Designing a minibinder against the GTPase Der

The target is an EngA-type G domain of the GTPase Der from Nitratiruptor sp.

Target sequence: KKIAIIGKPNVGKSSLFNRILKQRDAIVSETEGTTRDVKRRIVQIGEKEAEILDTGGIEDRNELFEKVKQKSLEAAKDADIILYMVDGKKLPDEEDKQIFRSLQKLGKKIALVINKIDNDKEEENVWNFYEFGTQDIFPISVSHNRKVKRLLDWVEKQLPKKE

Starting binder sequence: NKLKRVIRKIKRIIKKYKPLIYPVVTAMAELARRGGKEKYIKQARRIVEANLKLAVEEILDALAEL

In silico complex, binder last:
């Protein structure tokens, strides 16, 4: 199964991506011998394996909303599990809600990951994000390694058993 | 049959959105009891309105499949 981390620029996508790659049980492998040297990132999530997709194309802060939405849908096309990441220090915005809704319509497993929730007081901000229409909400702080395990446990539950 | 499939889909939609309304409102009411009542009532309204709008949209889309 394939995992994509999607969201607007500067919400912490690269930090989460790197954190997953650096998990103690993560295994990074590269596919050789292709005419287009495609790198696959196979990672261990708890007792299971998944591929994490490189979604670096969604980093241009000045792009029009429709382009950001299109790129998000394209990045999600090959994914089985979507981690939609937002900045928890800000109120929910309409663009994020529209993108999230479009991704939900793909019928794939999707979590709303609220990054930058650095302490228990900031957990109060999480209630605002129920406007997204999902119960699969994961407030985390990548920089403080806060509650990331709970997110990864949820991801593991979506994965098939090894063997 | 098509009617049974649409009815199951609508039941799933209702099951999806019910826990986003009642437990959220209950949580907002508890927070409002502690202080900041107007803030939490406004927040609860926004959450309920957003989720009801989404639920209605999905139900109408399911009915259109008939």
């Amino acid at each position: 199964k394939k995992i994509a981390i999607i969201g607007k620029p500067n919400v912490g996508k690269s930090s989460l991506f790197n954190r997953i790659l650096k998990q103690r049980d993560a295994i990074v492998s590269e596919t050789e011998g292709t005419t287009r040297d495609v790198k696959r990132r196979i990672v261990q999530i708890g007792e299971k394996e998944a591929e994490i997709l490189d979604t670096g194309g969604i980093e241009d802060r000045n792009e029009l909303f429709e382009k950001v939405k299109q790129k998000s849908l394209e990045a999600a096309k090959d994914a089985d599990i979507i981690l939609y990441m937002v900045d928890g220090k800000k109120l929910p915005d309409e663009e994020d809600k529209q993108i999230f809704r479009s991704l939900q319509k793909l019928g794939k497993k999707i979590a709303l990951v609220i990054n930058k929730i650095d302490n228990d007081k900031e957990e109060e901000n999480v209630w605002n994000f129920y406007e997204f229409g999902t119960q699969d909400i994961f407030p985390i702080s990548v920089s403080h390694n806060r509650k990331v395990k709970r997110l990864l446990d949820w991801v593991e539950k979506q994965l098939p058993k090894k063997e | 049959n098509k009617l049974k499939r649409v009815i199951r889909k609508i039941k799933r939609i209702i099951k999806k959105y019910k826990p986003l309304i009642y437990p959220v409102v209950t949580a907002m009411a508890e927070l409002a009891r502690r202080g900041g009542k107007e803030k939490y009532i406004k927040q609860a309204r926004r959450i309920v309105e957003a989720n009801l709008k989404l639920a209605v949209e999905e139900i109408l889309d399911a009915l259109a499949e008939l």

However plausible they look, the structures and binding effects described here are all computed predictions, and none has been measured.

Trial 1 is E58D, in the binder's second helix. The takeaway: predicted binding improves. The original glutamate lies against the target's R101 and forms a salt bridge with it. Aspartate, one carbon shorter, keeps the bridge without the packing, while the binder's E57 loses its bridge to target K105. The shorter acid may hold its charge in place more easily, but the contacts alone don't explain the gain. This design becomes the parent, the one that further substitutions are made on and compared with.

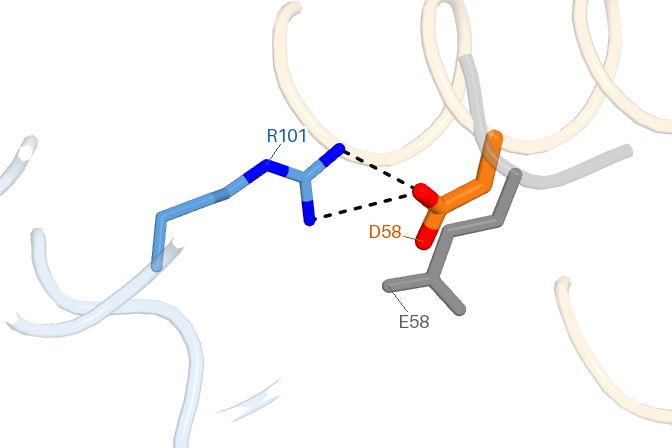
E58D beside target R101, with the old side chain in gray, the new one in orange and the target residue in blue. Here and below, any dashes link polar atoms that lie close in one sampled model; some don't hold up in repeat predictions, and the text doesn't count them.

In trial 2, A50F is predicted to make a far looser binder than the parent. The small alanine on helix 2 rests against target E131, and with phenylalanine there, the binder can no longer be placed reliably on the target. Probably the ring doesn't fit in a space that suits a methyl group.

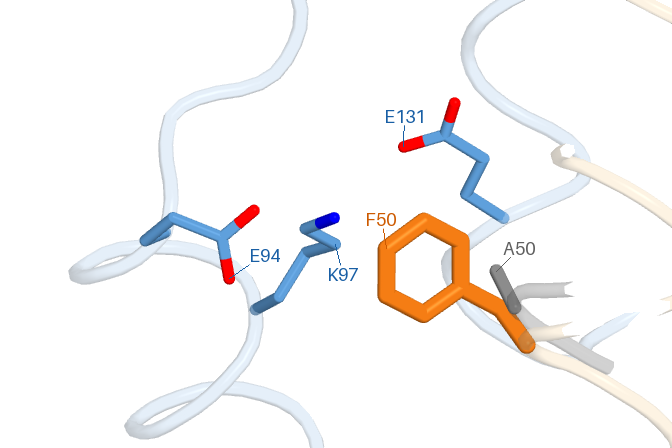
A50F with target residues E94, K97 and E131.

Trial 3 is L54N, also on helix 2. Its expected effect on affinity is detrimental. Leucine lies against target R101, and asparagine keeps that contact while adding side-chain and backbone hydrogen bonds. Elsewhere, binder Y40 loses its hydrogen bond to target E124. Polar groups must shed water to bond with each other, and the new bonds may not repay that cost. L54 stays.

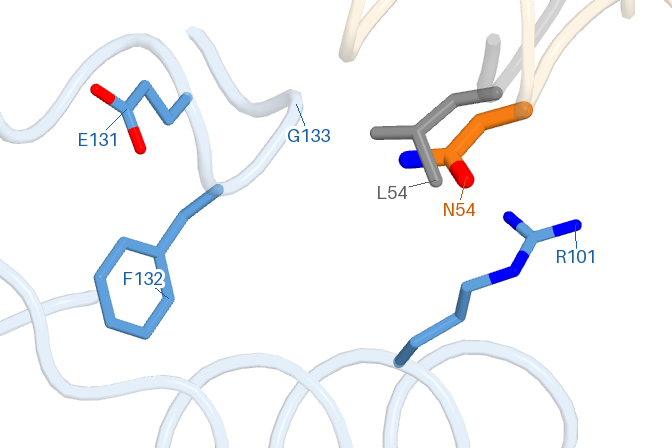
L54N with target residues R101, E131, F132 and G133.

Trial 4 combines L20F on helix 1 with R46K and E57D on helix 2. The upshot is that modelled binding deteriorates. Phenylalanine covers the same target residues as leucine: Y130, G133, T134 and Q135. However, the salt bridges from binder position 46 to target E131 and from 57 to target R101 fade to glancing contacts, and binder V24 comes away from target W127 and Y130. No single substitution can be blamed, but keeping a charge clearly doesn't guarantee keeping its salt bridge.

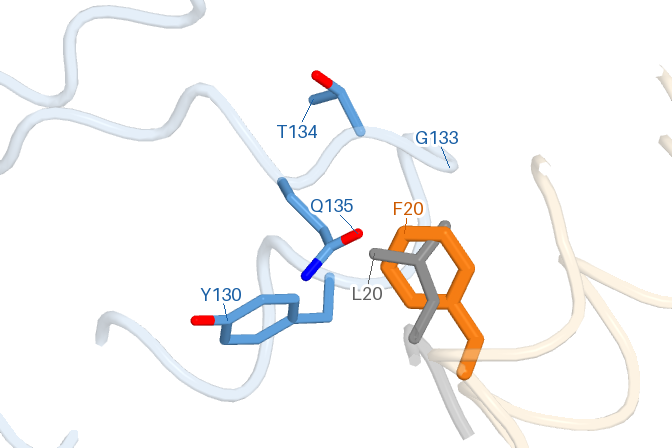
L20F with target residues Y130, G133, T134 and Q135.

Trial 5, L20I, is expected to give a tighter binder than the parent. Isoleucine gives up leucine's contact with target Y130 but stays on the loop at G133, T134 and Q135. Meanwhile, binder I47 gains packing against target E131, and binder L54 gains a backbone hydrogen bond to target R101. Moving the side chain's branch nearer the backbone may let both helices settle more comfortably. L20I joins E58D in the parent.

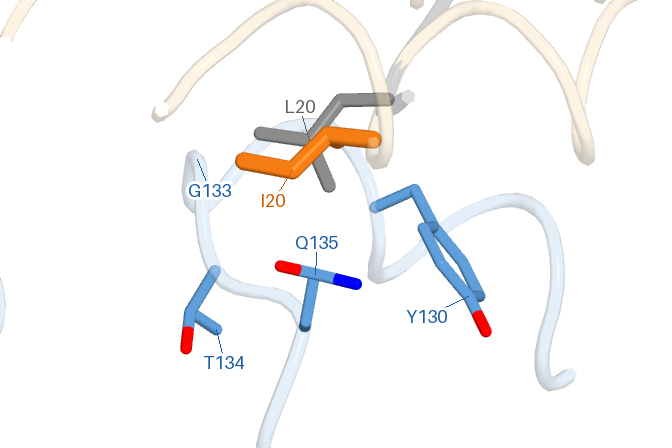
L20I beside target Y130 and the loop residues G133, T134 and Q135.

Trial 6 brings K16E and A27I on helix 1, with Q43N on helix 2. The predicted effect on affinity is strongly detrimental. Replacing K16 removes a positive charge from beside target R101, but the glutamate finds no lasting partner. Isoleucine still touches target W127, as alanine did, while the shorter asparagine loses glutamine's hydrogen bond to target N128. The binder's Y40 also loses its bond to target E124, and its I47 leaves target E131. Any relief from charge repulsion seems to be outweighed.

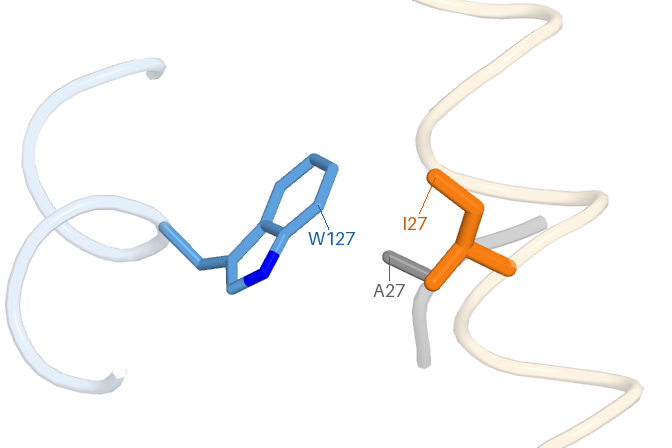
A27I beside target W127.

Trial 7 makes A27V, R46Y and I47V together, and the takeaway is that computed binding weakens. Valine at 27 keeps the contact with target W127. On helix 2, tyrosine cannot replace arginine's salt bridge to target E131, and the smaller valine at 47 reaches target Y130 but no longer E131. Also gone are binder L54's backbone hydrogen bond to target R101 and binder D61's salt bridge to target K105. A poorer hold on E131 is a plausible cause, though this trial can't separate the substitutions.

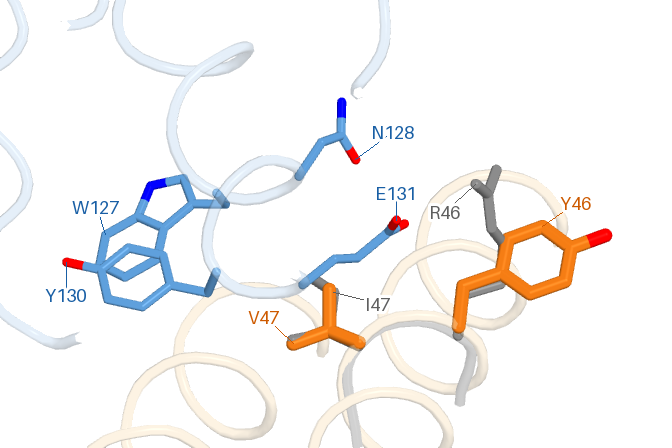
I47V and R46Y with target residues W127, N128, Y130 and E131.

In trial 8, M28L is predicted to loosen binding relative to the parent. Methionine extends from helix 1 to target W127, whereas leucine makes no consistent contact with the target. The links from binder Y40 to target E124 and from binder I47 to target E131 disappear too. Both side chains are hydrophobic, so methionine's longer, more flexible shape is probably what matters.

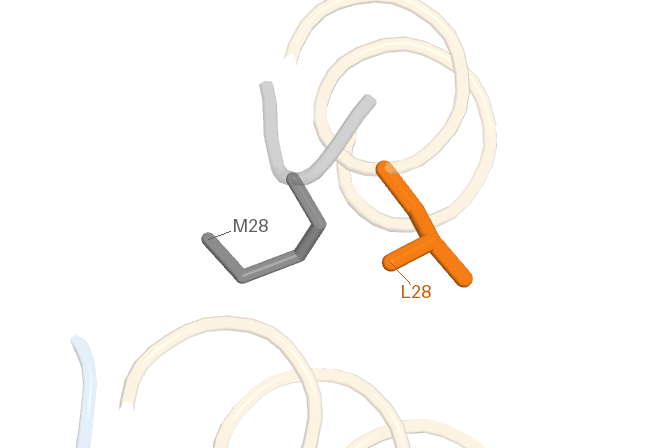
M28L, with the old binder overlaid on the new pose and no target residue near enough to draw.

Trial 9 is A27L, on helix 1. Expected effect on affinity: detrimental. Leucine meets target W127 just as alanine does, but again the binder's Y40 loses its hydrogen bond to target E124 and its I47 loses target E131. Extra bulk against the tryptophan may nudge the rest of the binder out of position. The parent keeps its alanine.

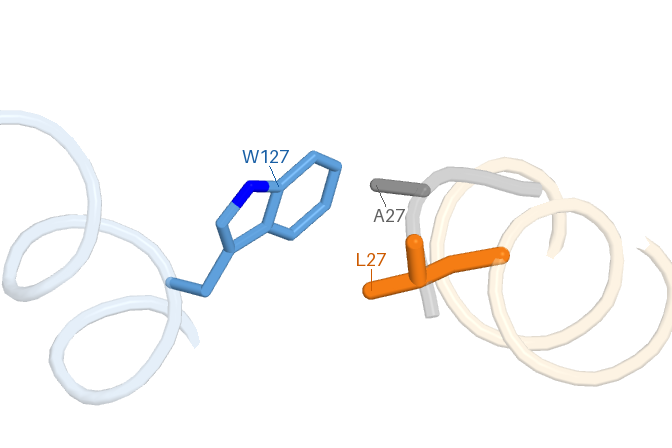
A27L beside target W127.

For trial 10, A44G on helix 2, the result is that predicted binding deteriorates. Neither residue has a lasting contact with the target, yet helix 1 suffers: binder V24 loses target Y130, and binder A27 and M28 both lose target W127. Glycine favors helices much less than alanine does, so the substitution may disturb the fold that positions those side chains.

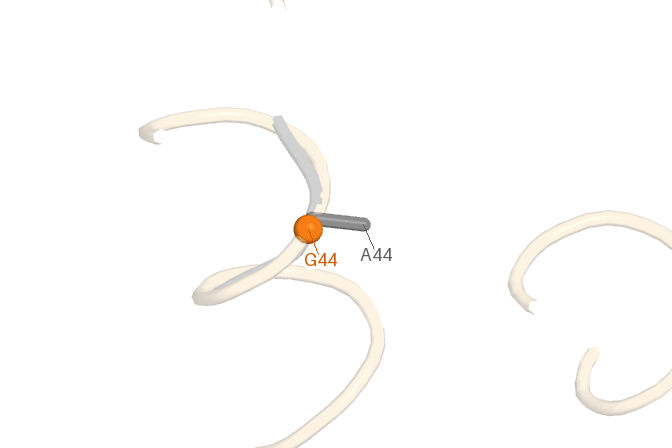
A44G, with no target residue close enough to show.

Trial 11, N51F, is expected to make a much looser binder than the parent. From helix 2, asparagine forms a hydrogen bond to the backbone of target Y130. With phenylalanine, no dependable bound arrangement emerges. The ring is larger and cannot make that bond, and either difference could be responsible.

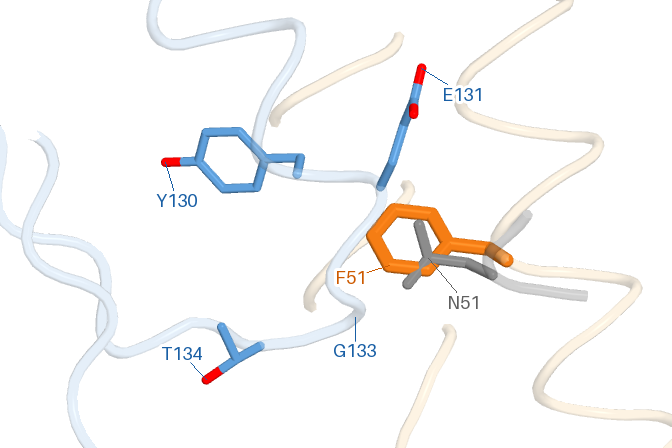
N51F with target residues Y130, E131, G133 and T134.

Trial 12 combines I20Q, R46K and I47N. The computed effect on affinity is severely detrimental. In the parent, I20 sits on the target loop from G133 to Q135, I47 lies against target Y130 and E131, and R46 pairs with that same glutamate. The variant's placement is too uncertain to read new contacts from. Turning two hydrophobic interface residues polar is a reasonable suspect, although R46K may contribute.

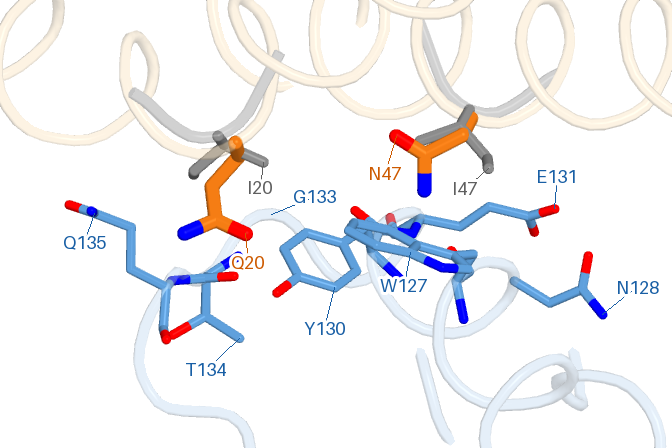
I20Q and I47N, overlaid on the earlier design's pose, with target residues including Y130, E131, G133, T134 and Q135.

Trial 13 is A50L. Here's the takeaway: modelled binding deteriorates sharply. Leucine still touches target E131, as alanine did, but binder I47 no longer does. Binder R46 picks up a salt bridge with target E94 while coming close to the positive charge of target K97. These changes suggest that helix 2 shifts to accommodate the leucine. Together with A50F, they point to very little room at position 50.

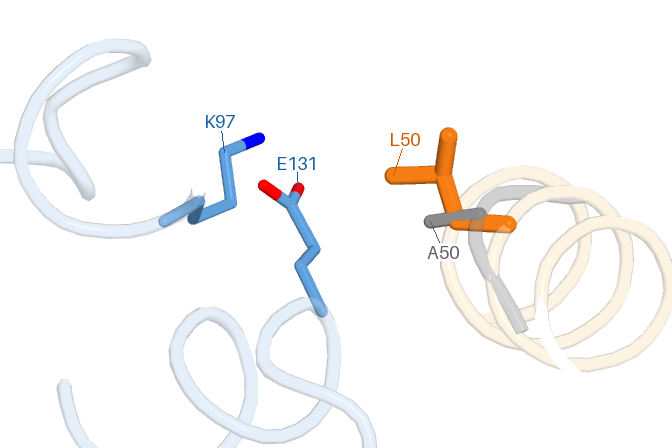
A50L with target residues K97 and E131.

In trial 14, P19D and L31K on helix 1, along with Y40H on helix 2, are predicted to make a tighter binder than the parent. Proline's packing against target Q135 gives way to a backbone hydrogen bond from D19. Leucine at 31 only grazes target E124, whereas lysine forms a salt bridge with it. Histidine at 40 gives up tyrosine's hydrogen bond and packing with that glutamate, so E124 effectively changes partners. Binder I47 also loses target E131, which suggests that this contact is dispensable. The new polar interactions may account for the gain, but no substitution is tested alone. All three pass into the parent.

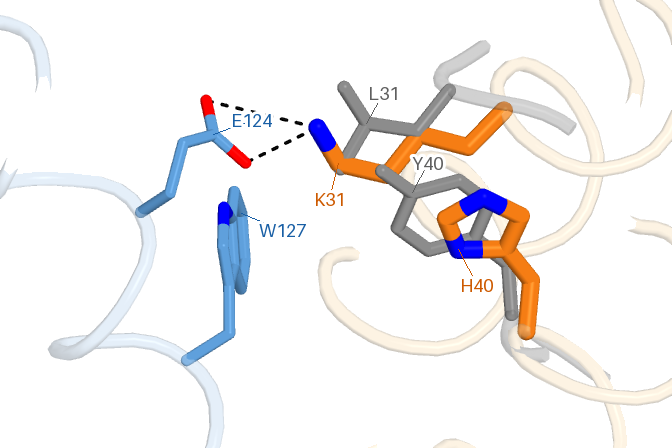
L31K and Y40H with target residues E124 and W127.

Trial 15 repeats A27L on this new parent. Its predicted effect on affinity is again detrimental. Both alanine and leucine contact target W127, and this time no other contact is lost, so the contacts don't explain the result. Still, the same outcome in two backgrounds strengthens the case for a small side chain here.

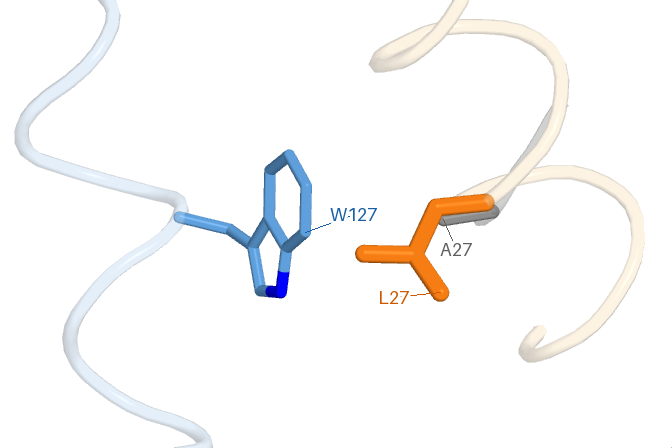
A27L next to target W127.

Trial 16 takes R46Y alone, and the upshot is weaker predicted binding. Arginine's salt bridge from helix 2 to target E131 is replaced by a faint touch from the neutral tyrosine. Binder Y17 gains a hydrogen bond to target R101, apparently too little to compensate. Isolated from the other substitutions of trial 7, this one supports the value of the charge pair.

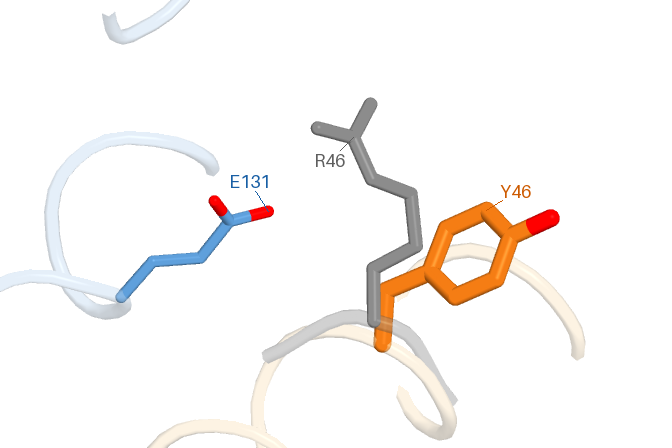
R46Y beside target E131.

Trial 17, Q43Y on helix 2, is expected to leave the binder looser than the parent. Glutamine forms a hydrogen bond with target N128, which tyrosine only brushes. Binder I20, which touches target Y130 again in this parent, loses that contact, while binder Y17 gains its bond to target R101. Tyrosine can form hydrogen bonds, but its rigid ring probably can't put the hydroxyl where the flexible glutamine puts its amide.

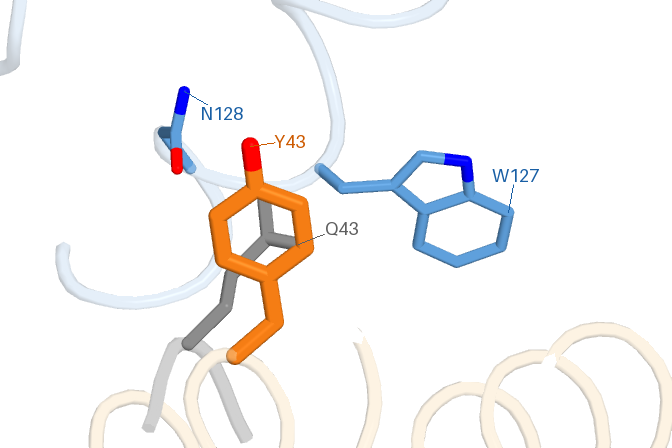
Q43Y with target residues W127 and N128.

Trial 18 is V56K. Effect on affinity: essentially none expected. Neither valine nor lysine at this helix 2 position engages the target consistently, which may be why the added charge is tolerated. The hydrogen bond from binder Y17 to target R101 appears here too, without evident benefit. The parent retains V56.

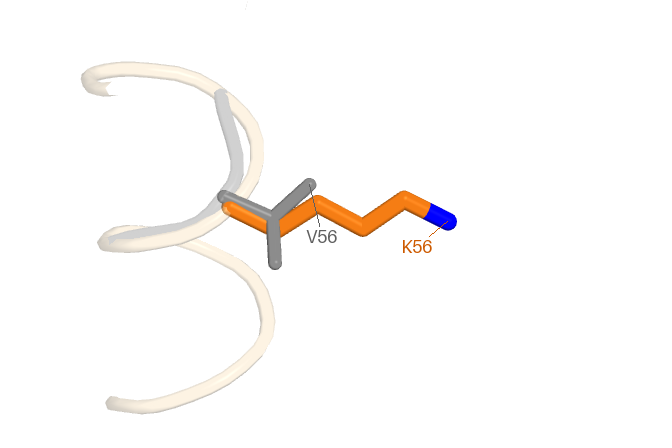
V56K, with no target residue near enough to appear.

Trial 19 combines Y17Q and K31T on helix 1 with E57N on helix 2. The takeaway is that computed binding falls steeply. The parent's Y17 only skims target R101 and G133, but its K31 and E57 form salt bridges with target E124 and R101, respectively. None of the replacements keeps a stable contact, although binder K16 gains a hydrogen bond to the backbone of target G133. Losing both bridges is the likeliest explanation, with each substitution's share unknown.

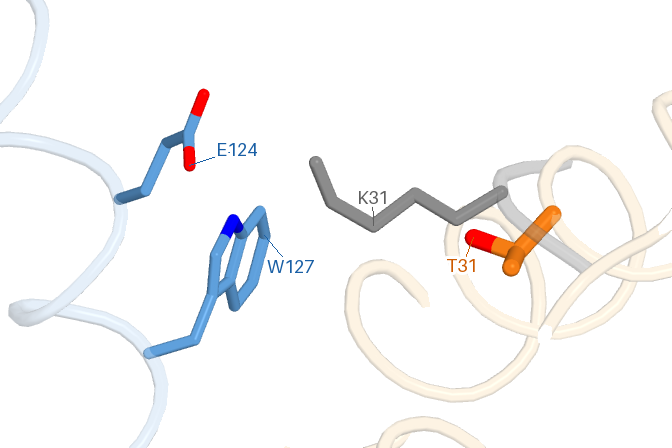
K31T with target residues E124 and W127.

The best design overall is the one from trial 14, carrying P19D, L20I, L31K, Y40H and E58D. It is predicted to bind far better than the starting design, and its interface is modelled with confidence.

Final binder sequence: NKLKRVIRKIKRIIKKYKDIIYPVVTAMAEKARRGGKEKHIKQARRIVEANLKLAVEDILDALAEL

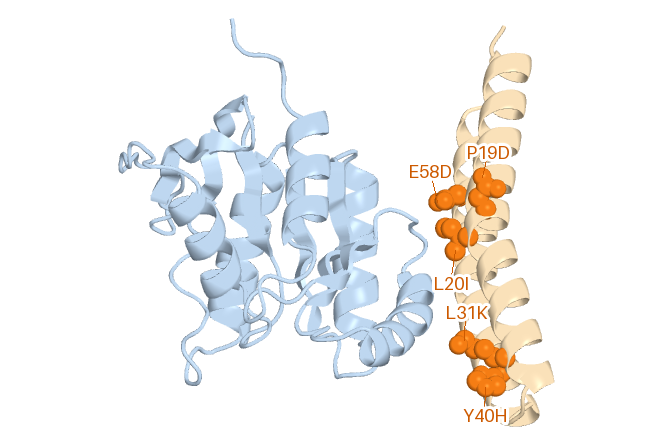
The whole final complex, with the target in pale blue, the binder in pale orange and the side chains that differ from the start as orange spheres.

So what does this target want from a binder? The predictions favor a closely fitted hydrophobic center over the target's W127, Y130 and the loop from G133 to Q135. The binder supplies it with I20, V24, A27, M28 and I47. Shape appears to count as much as hydrophobicity, since isoleucine at 20, alanine at 27 and methionine at 28 are each preferred to leucine. On helix 2, the predictions favor a small alanine at 50 against target E131, asparagine at 51 to bond with the backbone of target Y130, and leucine at 54 against target R101.

Around that center, they favor polar side chains with matching charge and suitable reach. Binder R46 pairs with target E131, and binder Q43 bonds with target N128. The binder's acidic E57 and D58 meet target R101, while its D61 meets target K105. Binder K31 opposite target E124 and binder D19 at target Q135 are supported only as a set with H40.

The changes to avoid, by these predictions, are added bulk at binder positions 27, 50 and 51, tyrosine at 43 or 46, and glycine at 44, even though that position has no lasting target contact. Combinations that strip away salt bridges or turn the hydrophobic center polar also fare poorly, and an extra hydrogen bond is not enough by itself to signal tighter predicted binding.